Designing a nanobody against FAD assembly factor SdhE

Target, SdhE from Alphaproteobacteria: MTGLEGTSAGLDVRRKRNLYRAWHRGMREMDLLMGPFAEARLGDMSEEELDQFEALLDIPDQDLFSYITGTKEMPEDVRLPIYDTLLAFHGDLLKRG

Starting nanobody, numbered sequentially along the chain: QVQLQESGGGLVAAGGSLRLSCAASGNISSFAVMGWYRQAPGKERELVASILLGVIPYYADSVKGRFTISRDNAKNTVYLAMASLKPEDTAVYYCAAISIDSYDYRGVGESSYNYWGQGTQVTVSS

A model of the two together, with the target as the first chain:
């Protein structure tokens, strides 16, 4: 996938499923973290990045949110490069305001 | 209805430090974004720092490395720790917030902030 498709209309089945999953979390906060990132990046993720993103999506919301807030330490073997990309994405959004 | 109240402003010498506090009357966890704006005399109000969900911060270039934003859920308060203050930092500082229910990541800007404090004066003397 080249990343030229930035909308759900150009996404294959795997990426469409992940977009749905990102927006339909068990917590509103997790929707706000995962959904926008998925909308912006799913179209240009490599297969390896998709594997990593799906691994993030598989983490229970309470645990992932606790890692993000720093309430729990994120295990080293769970921390993937896509996690750092997620955080940077949101930092860039805040620049606009 | 949630209200925001700033405190901690005052007069300080250049090179000094201050910590601003913003106490929320409701549950601070109901905000997606909290931030600090400032307005100097004759200038437009500008974003100084903001924080998403208490964890992902942003800082304006003019304050990076000198200011730190943080959220303390137990105290229901957002802080702006200001160090190495300069006369250019003189302004009224406003606490502002975007509720989780109103947050739209596609168009974050000053008009997105739907809660505002009254402001607190910071004056940095040379």
């Amino acid at each position: 996938m080249t990343g030229l498709e930035g909308t759900s209309a150009g996404l294959d089945v795997r990426r469409k499923r992940n977009l749905y999953r990102a927006w339909h979390r068990g917590m509103r906060e997790m929707d706000l973290l995962m959904g926008p990132f998925a909308e912006a990046r799913l179209g240009d993720m490599s297969e390896e990045e998709l594997d990593q993103f799906e691994a993030l999506l598989d983490i229970p919301d309470q645990d992932l949110f606790s890692y993000i807030t720093g309430t729990k330490e994120m295990p080293e073997d769970v921390r993937l490069p896509i996690y750092d990309t997620l955080l940077a994405f949101h930092g860039d959004l805040l620049k606009r305001g | 209805q949630v209200q925001l109240q700033e405190s901690g402003g005052g007069l300080v010498a250049a090179g000094g430090s201050l910590r601003l506090s913003c106490a929320a009357s409701g549950n601070i966890s109901s905000f997606a974004v909290m931030g600090w704006y400032r307005q100097a005399p004759g200038k437009e109000r500008e974003l100084v720092a903001s924080i998403l969900l208490g964890v992902i911060p942003y800082y304006a270039d003019s304050v990076k490395g000198r200011f730190t934003i943080s959220r303390d859920n137990a105290k229901n308060t957002v802080y702006l720790a200001m160090a190495s203050l300069k006369p250019e930092d003189t302004a009224v500082y406003y606490c502002a917030a975007i509720s989780i229910d109103s947050y739209d990541y596609r168009g974050v800007g000053e008009s997105s902030y739907n809660y505002w404090g009254q402001g607190t004066q910071v004056t940095v003397s040379s």

All structures and outcomes here come from computation, and none has been measured in an experiment.

The first mutant changes Y to W at position 105, in the nanobody's CDR3. The tyrosine lies against target W23 and P36 and hydrogen-bonds to target E39. What does a larger ring do here?

Prediction: Binding is improved, and this mutant becomes the parent, the design on which further replacements are made. The tryptophan gives up W23 and the hydrogen bond but spreads over target P36, E39, A40, F89 and L93. Its broad ring probably covers this mostly nonpolar patch more fully.

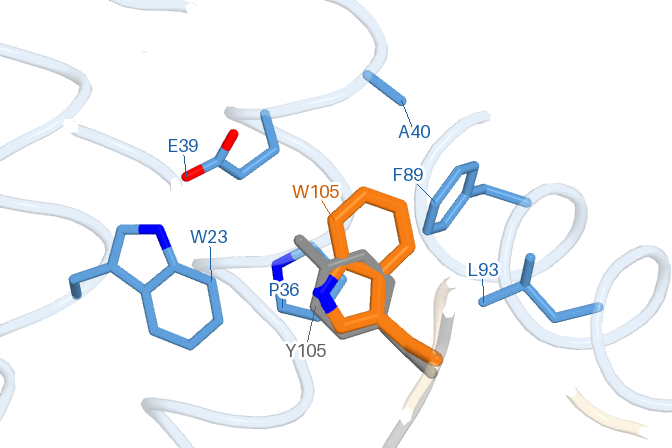
Y to W at position 105 near target W23, P36, E39, A40, F89 and L93, with the old side chain gray, the new one orange and target residues blue. Only one of the repeated predictions is pictured each time, with dashes for its possible hydrogen bonds; a bond that most other predictions lack is treated as absent in the text.

In CDR2, nanobody I51 only grazes target L94, while its neighbor L52 rests on target H90 and L94. What follows from I to L at position 51 together with L to G at position 52?

Prediction: Predicted binding is greatly reduced, so the parent stays. Position 51 remains marginal, and the glycine loses H90 and hardly reaches L94. An unfilled space at 52 is the likely cause, though the two replacements are not separated.

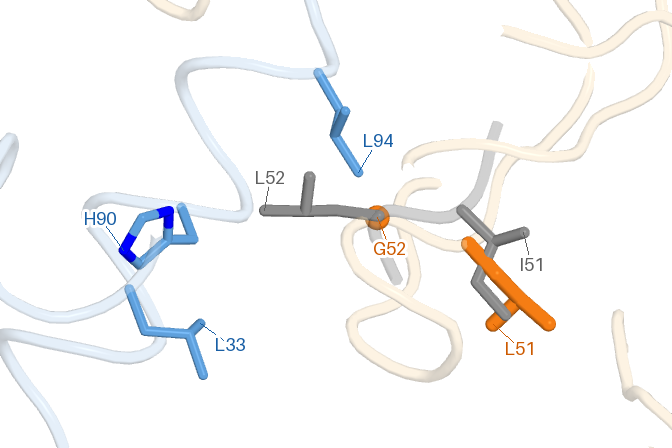
I to L at position 51 and L to G at position 52, with target L33, H90 and L94.

Also in CDR2, Y58 lies against target L94 and K95. How does Y to L at position 58 fare?

Prediction: There is a large reduction in predicted binding, and the parent is kept. Leucine touches the same residues, so the contacts alone do not explain it. A flat ring may cover L94 and the hydrocarbon stem of K95 better than a branched chain does.

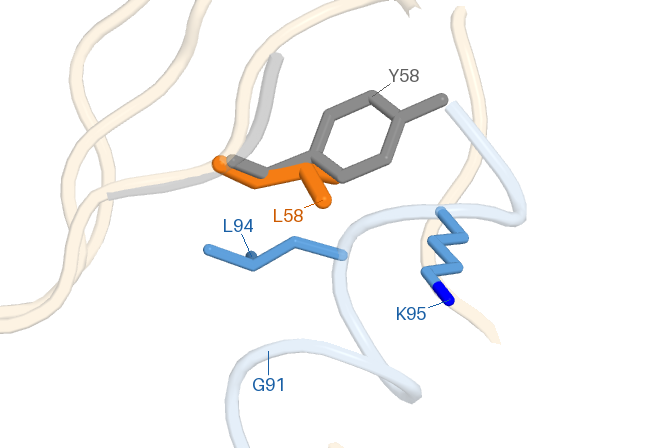
Y to L at position 58, with target G91, L94 and K95.

CDR3 residue G109 just brushes R96 and G97 at the end of the target chain. What is the effect of G to Y at position 109?

Prediction: Predicted binding is essentially unchanged, and the replacement is not kept. The tyrosine settles against target R96, and nanobody V108 gains a backbone hydrogen bond to target G97. Contacts added at a chain end, which is often mobile, may be worth little.

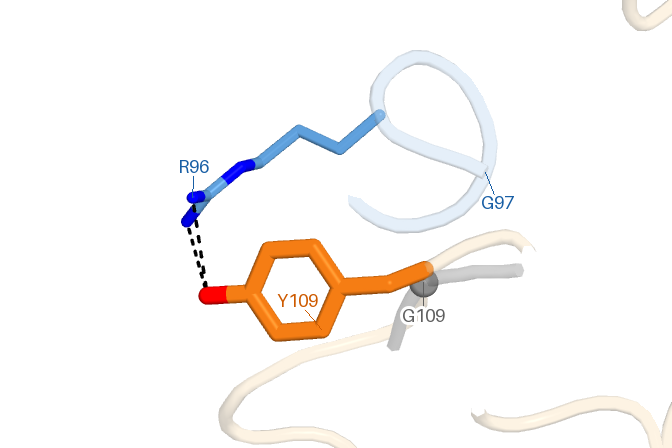
G to Y at position 109, with target R96 and G97.

CDR2 residue I56 sits on target L87 and H90, and CDR3 residue R106 lightly touches target E39 and R96. What about I to T at position 56 with R to V at position 106?

Prediction: The pair sharply reduces predicted binding, leaving the parent in place. Threonine keeps H90 but loses L87, while valine removes a positive charge near the acidic E39. This mutant alone cannot show which change matters more.

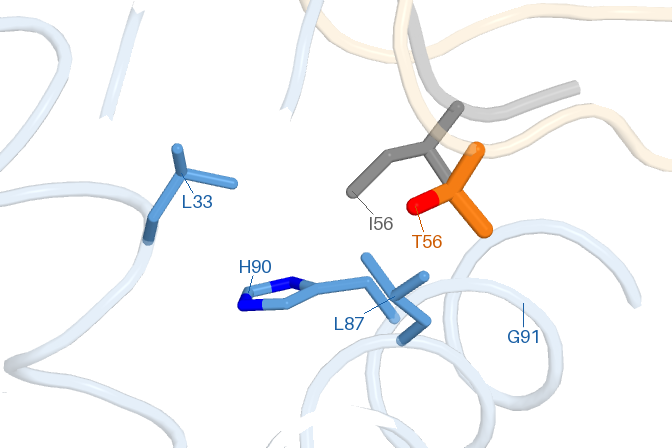
I to T at position 56, with target L33, L87, H90 and G91.

The parent still has L52 against target H90 and L94. How does its isomer behave, with L to I at position 52?

Prediction: Binding is reduced, and leucine stays. Isoleucine holds L94 but loses H90, and a salt bridge from nanobody D101 to target R28 also disappears. Branching closer to the backbone probably gives the wrong shape to reach the histidine.

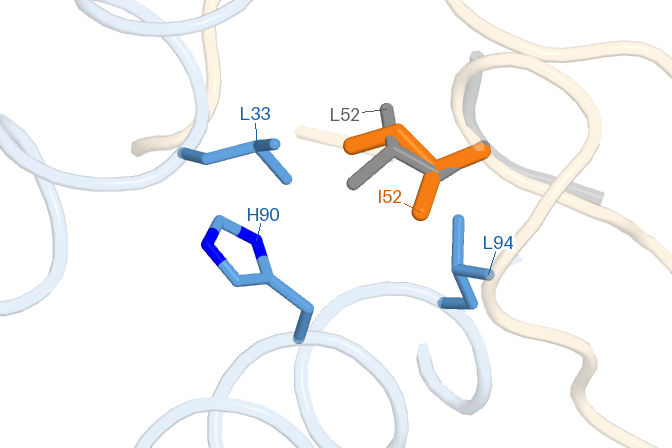
L to I at position 52, with target L33, H90 and L94.

L53 in CDR2 touches target E29, L32 and L33, and I100 in CDR3 touches target R28 and L32. What happens when both shrink, with L to V at position 53 and I to A at position 100?

Prediction: Predicted binding stays about level, and the parent is retained. Valine keeps the leucine's partners, while alanine keeps only R28. Nanobody L52 and V55 both gain contact with target L33, which may offset the lost bulk.

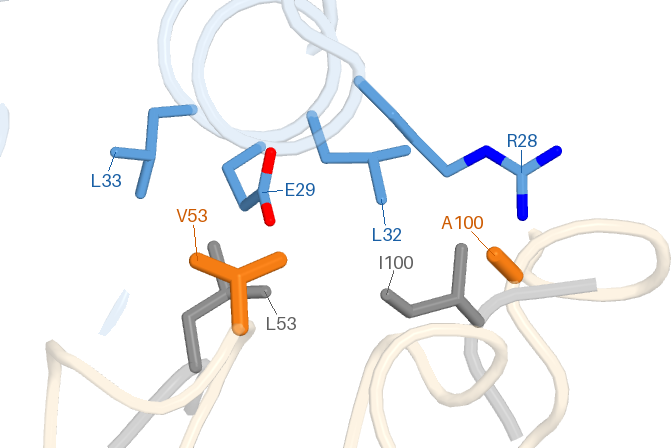
L to V at position 53 and I to A at position 100, with target R28, E29, L32 and L33.

Nanobody Y58 lies on target L94 and K95, and W105 covers target P36, E39, A40, F89 and L93. What comes of Y to D at position 58 plus W to F at position 105?

Prediction: Predicted binding is much reduced, and neither replacement survives. Aspartate forms a salt bridge with K95, but nanobody K64 now sits close to that same positive charge. Phenylalanine touches W23 but loses E39, A40 and F89, and framework residues Y37 and L47 let go of target G97. The salt bridge apparently cannot pay for these losses, although the blame cannot be divided between the replacements.

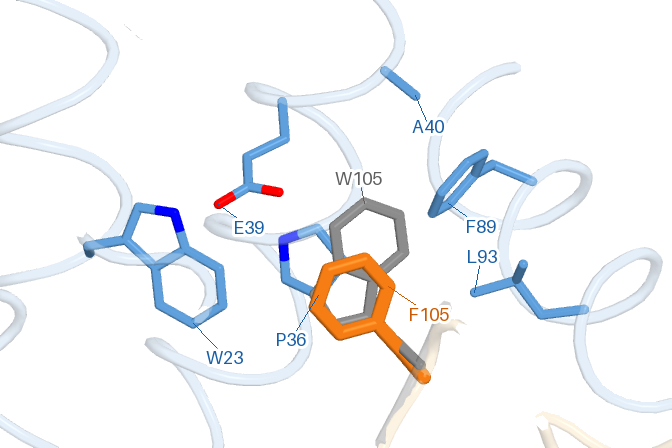
W to F at position 105, with target W23, P36, E39, A40, F89 and L93.

In CDR3, D101 forms a salt bridge with target R28, and V108 skims target L93, R96 and G97. How do D to Q at position 101 and V to Q at position 108 affect the complex?

Prediction: They leave predicted binding nearly unchanged, so the parent stands. Q101 has no lasting contact with the target, and Q108 touches it only lightly. The bridge to R28 seems dispensable, perhaps because water competes for such surface charges.

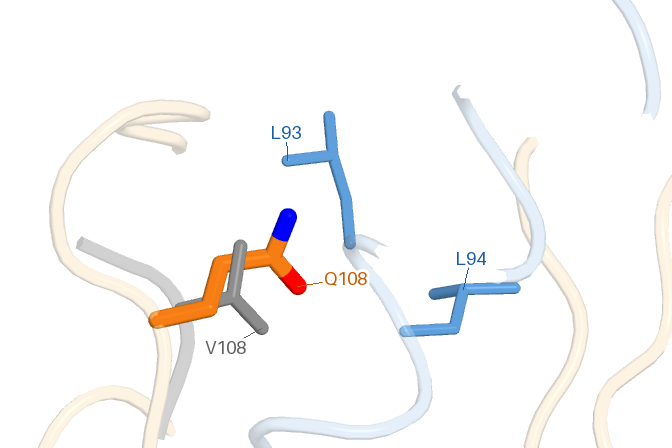
V to Q at position 108, with target L93 and L94.

Returning to nanobody L52 and its partners, target H90 and L94, what does L to F at position 52 bring?

Prediction: It improves predicted binding, and this mutant is the new parent. Phenylalanine keeps H90 and L94 and also reaches target L32 and L33, while nanobody L53 gives up L32. The ring likely fills the space between two target helices, which fits the poorer results with glycine and isoleucine.

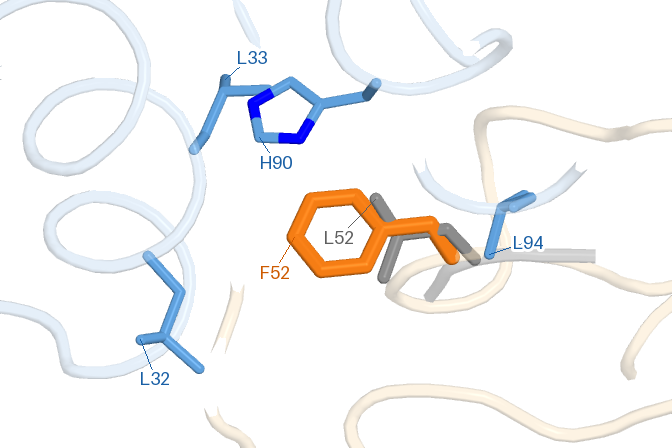
L to F at position 52, with target L32, L33, H90 and L94.

Nanobody R106 makes only glancing contact with target E39 and R96. What is the result of R to Y at position 106?

Prediction: Predicted binding is reduced, and the arginine is kept. Tyrosine grazes the same residues, so packing offers no explanation. The missing positive charge near E39 may be responsible.

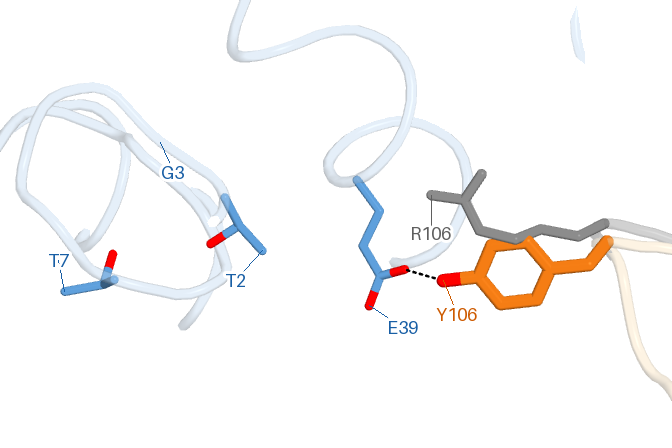
R to Y at position 106, with target T2, G3, T7 and E39.

At that same site beside target E39 and R96, how does a small polar side chain do, with R to S at position 106?

Prediction: Again predicted binding is reduced, and the parent stays. Serine retains only a faint touch on R96. Large and small neutral residues both lose ground, as did the pair containing valine, which suggests that charge matters more here than size.

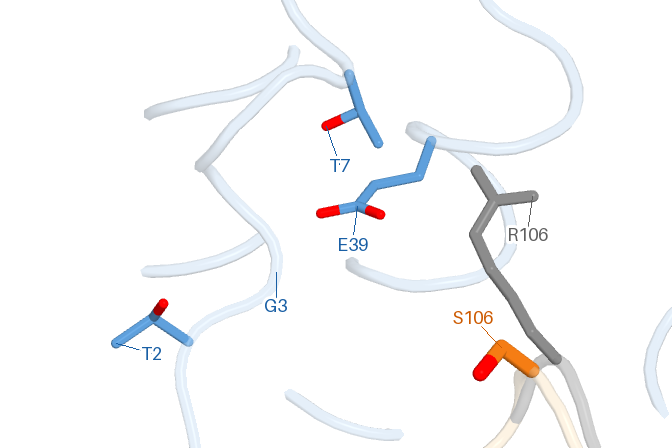
R to S at position 106, with target T2, G3, T7 and E39.

Nanobody I100 rests against target R28 and L32. What does trimming it, I to V at position 100, do?

Prediction: Binding is about the same, and the parent carries on. Valine keeps both partners. Together with the earlier alanine mutant, this suggests that nonpolar bulk at 100 contributes little.

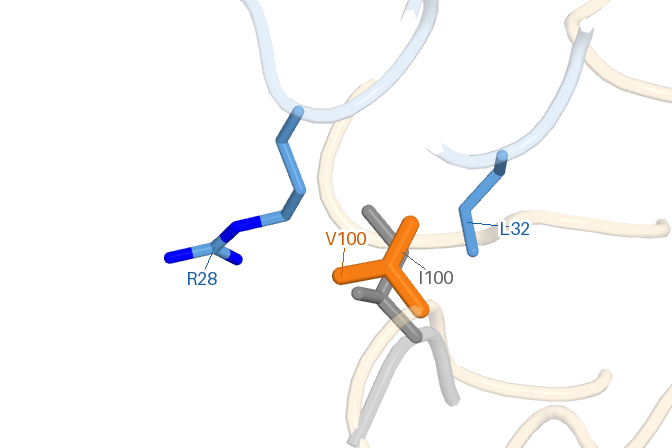
I to V at position 100, with target R28 and L32.

In this parent, CDR3 residue Y103 leans on target L32. How does Y to W at position 103 turn out?

Prediction: The replacement reduces predicted binding and is dropped. Tryptophan only brushes target L32 and L93, so the larger ring may fit poorly. That explanation is tentative, because the tyrosine's own contact comes and goes among the mutants.

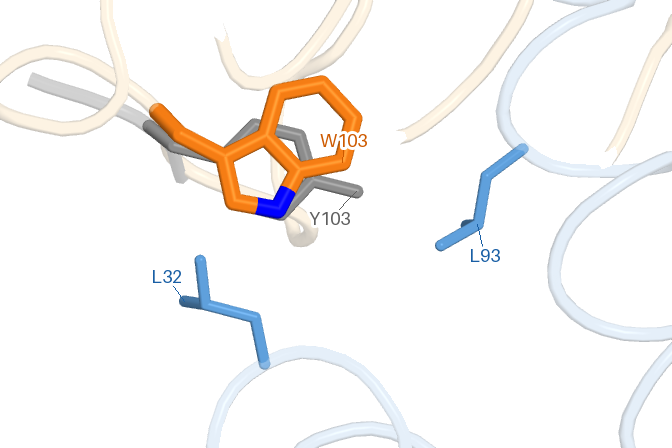
Y to W at position 103, with target L32 and L93.

Nanobody I56 still sits on target L87 and H90. What does I to T at position 56 do by itself?

Prediction: Predicted binding hardly moves, and the parent is unaltered. Threonine makes only light contact with target L87, G91 and L94, but nanobody V55 picks up L87 and nanobody S30 hydrogen-bonds to target E29, possibly compensating. This points to position 106 as the main cost in the earlier pair, though the parent has since gained F52.

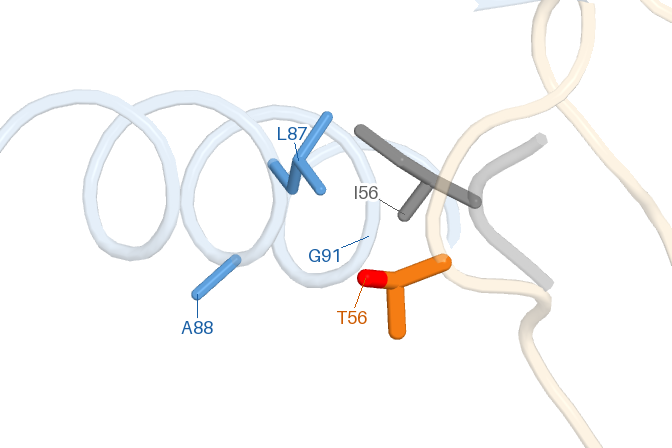
I to T at position 56, with the old binder laid onto the new pose and target L87, A88 and G91 drawn.

Nanobody W105 spans target P36, E39, A40, F89 and L93. What happens with W to L at position 105, nonpolar but without a ring?

Prediction: Predicted binding is reduced by a wide margin, so tryptophan stays. Leucine holds only P36 and E39. Like tyrosine and phenylalanine, it misses A40 and F89, suggesting that the patch needs tryptophan's full breadth.

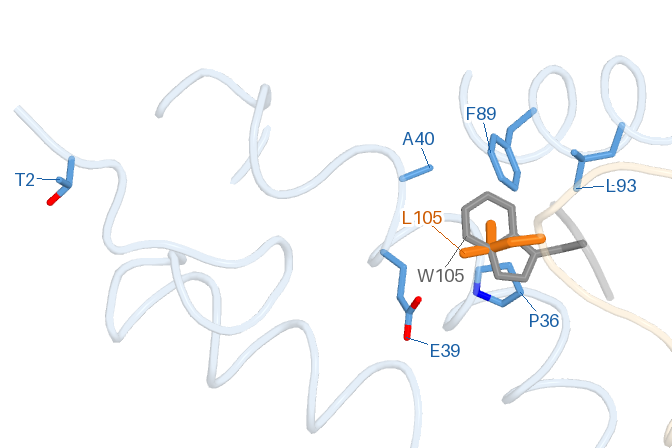
W to L at position 105, with target T2, P36, E39, A40, F89 and L93.

Nanobody I100 touches target R28 and L32, while V108 only skims target L93, R96 and G97. What follows from I to K at position 100 with V to L at position 108?

Prediction: Predicted binding is improved, and the mutant takes over as parent. Lysine keeps L32 and forms a salt bridge with target E29, and leucine settles onto target L93 and L94. Nanobody W105 also gains hydrogen bonds to target E39 and R96, the latter involving backbone. Both charge pairing and added nonpolar contact plausibly help, but neither replacement is tested alone.

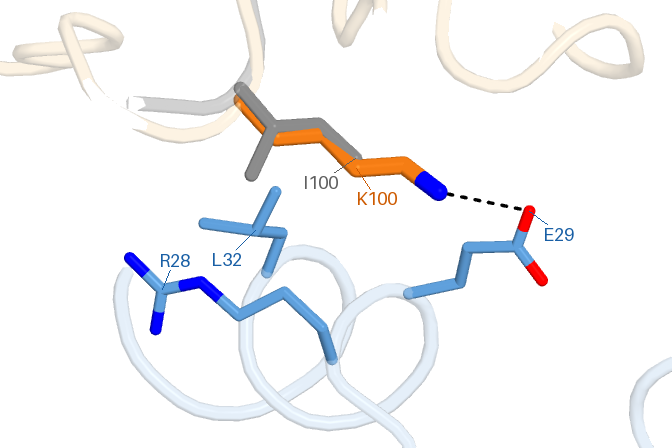
I to K at position 100, with target R28, E29 and L32.

S50, in the nanobody's CDR2, has only slight contact with target L94. What does S to W at position 50 do?

Prediction: Binding is reduced, and the parent is retained. Tryptophan lies against target G91, L94 and K95, but nanobody F52 loses L94, and framework Y37 and L47 lose target G97. The bulky ring probably displaces contacts worth more than those it adds.

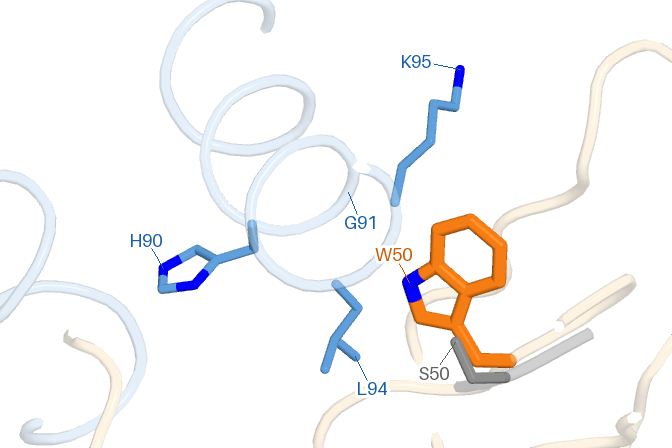
S to W at position 50, with target H90, G91, L94 and K95.

The best design carries L to F at position 52, I to K at position 100, Y to W at position 105 and V to L at position 108. Its predicted binding is greatly improved over the start, and its interface is modelled with confidence.

Final nanobody: QVQLQESGGGLVAAGGSLRLSCAASGNISSFAVMGWYRQAPGKERELVASIFLGVIPYYADSVKGRFTISRDNAKNTVYLAMASLKPEDTAVYYCAAISKDSYDWRGLGESSYNYWGQGTQVTVSS

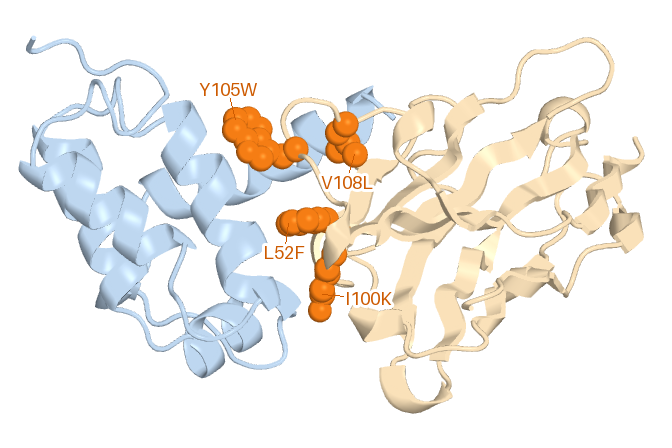
The whole final complex, with the target pale blue, the nanobody pale orange and side chains that differ from the start as orange spheres.

For this target, the predictions favor aromatic side chains at three nanobody positions: tryptophan at 105 across target P36, A40, F89 and L93, phenylalanine at 52 between target L32, L33, H90 and L94, and tyrosine at 58 on target L94 and K95. They also favor arginine at 106, which forms a salt bridge with target E39 in the final model, and the combination of lysine at 100, beside target E29, with leucine at 108, on target L93 and L94. Nanobody positions 53, 56, 101 and 109 appear more tolerant.

The predictions argue against smaller side chains at 52, 58 or 105, neutral residues at 106, and tryptophan at 50 or 103. Added bulk is favored where it fills open nonpolar surface while preserving the main contacts, including the hold of framework Y37 and L47 on target G97.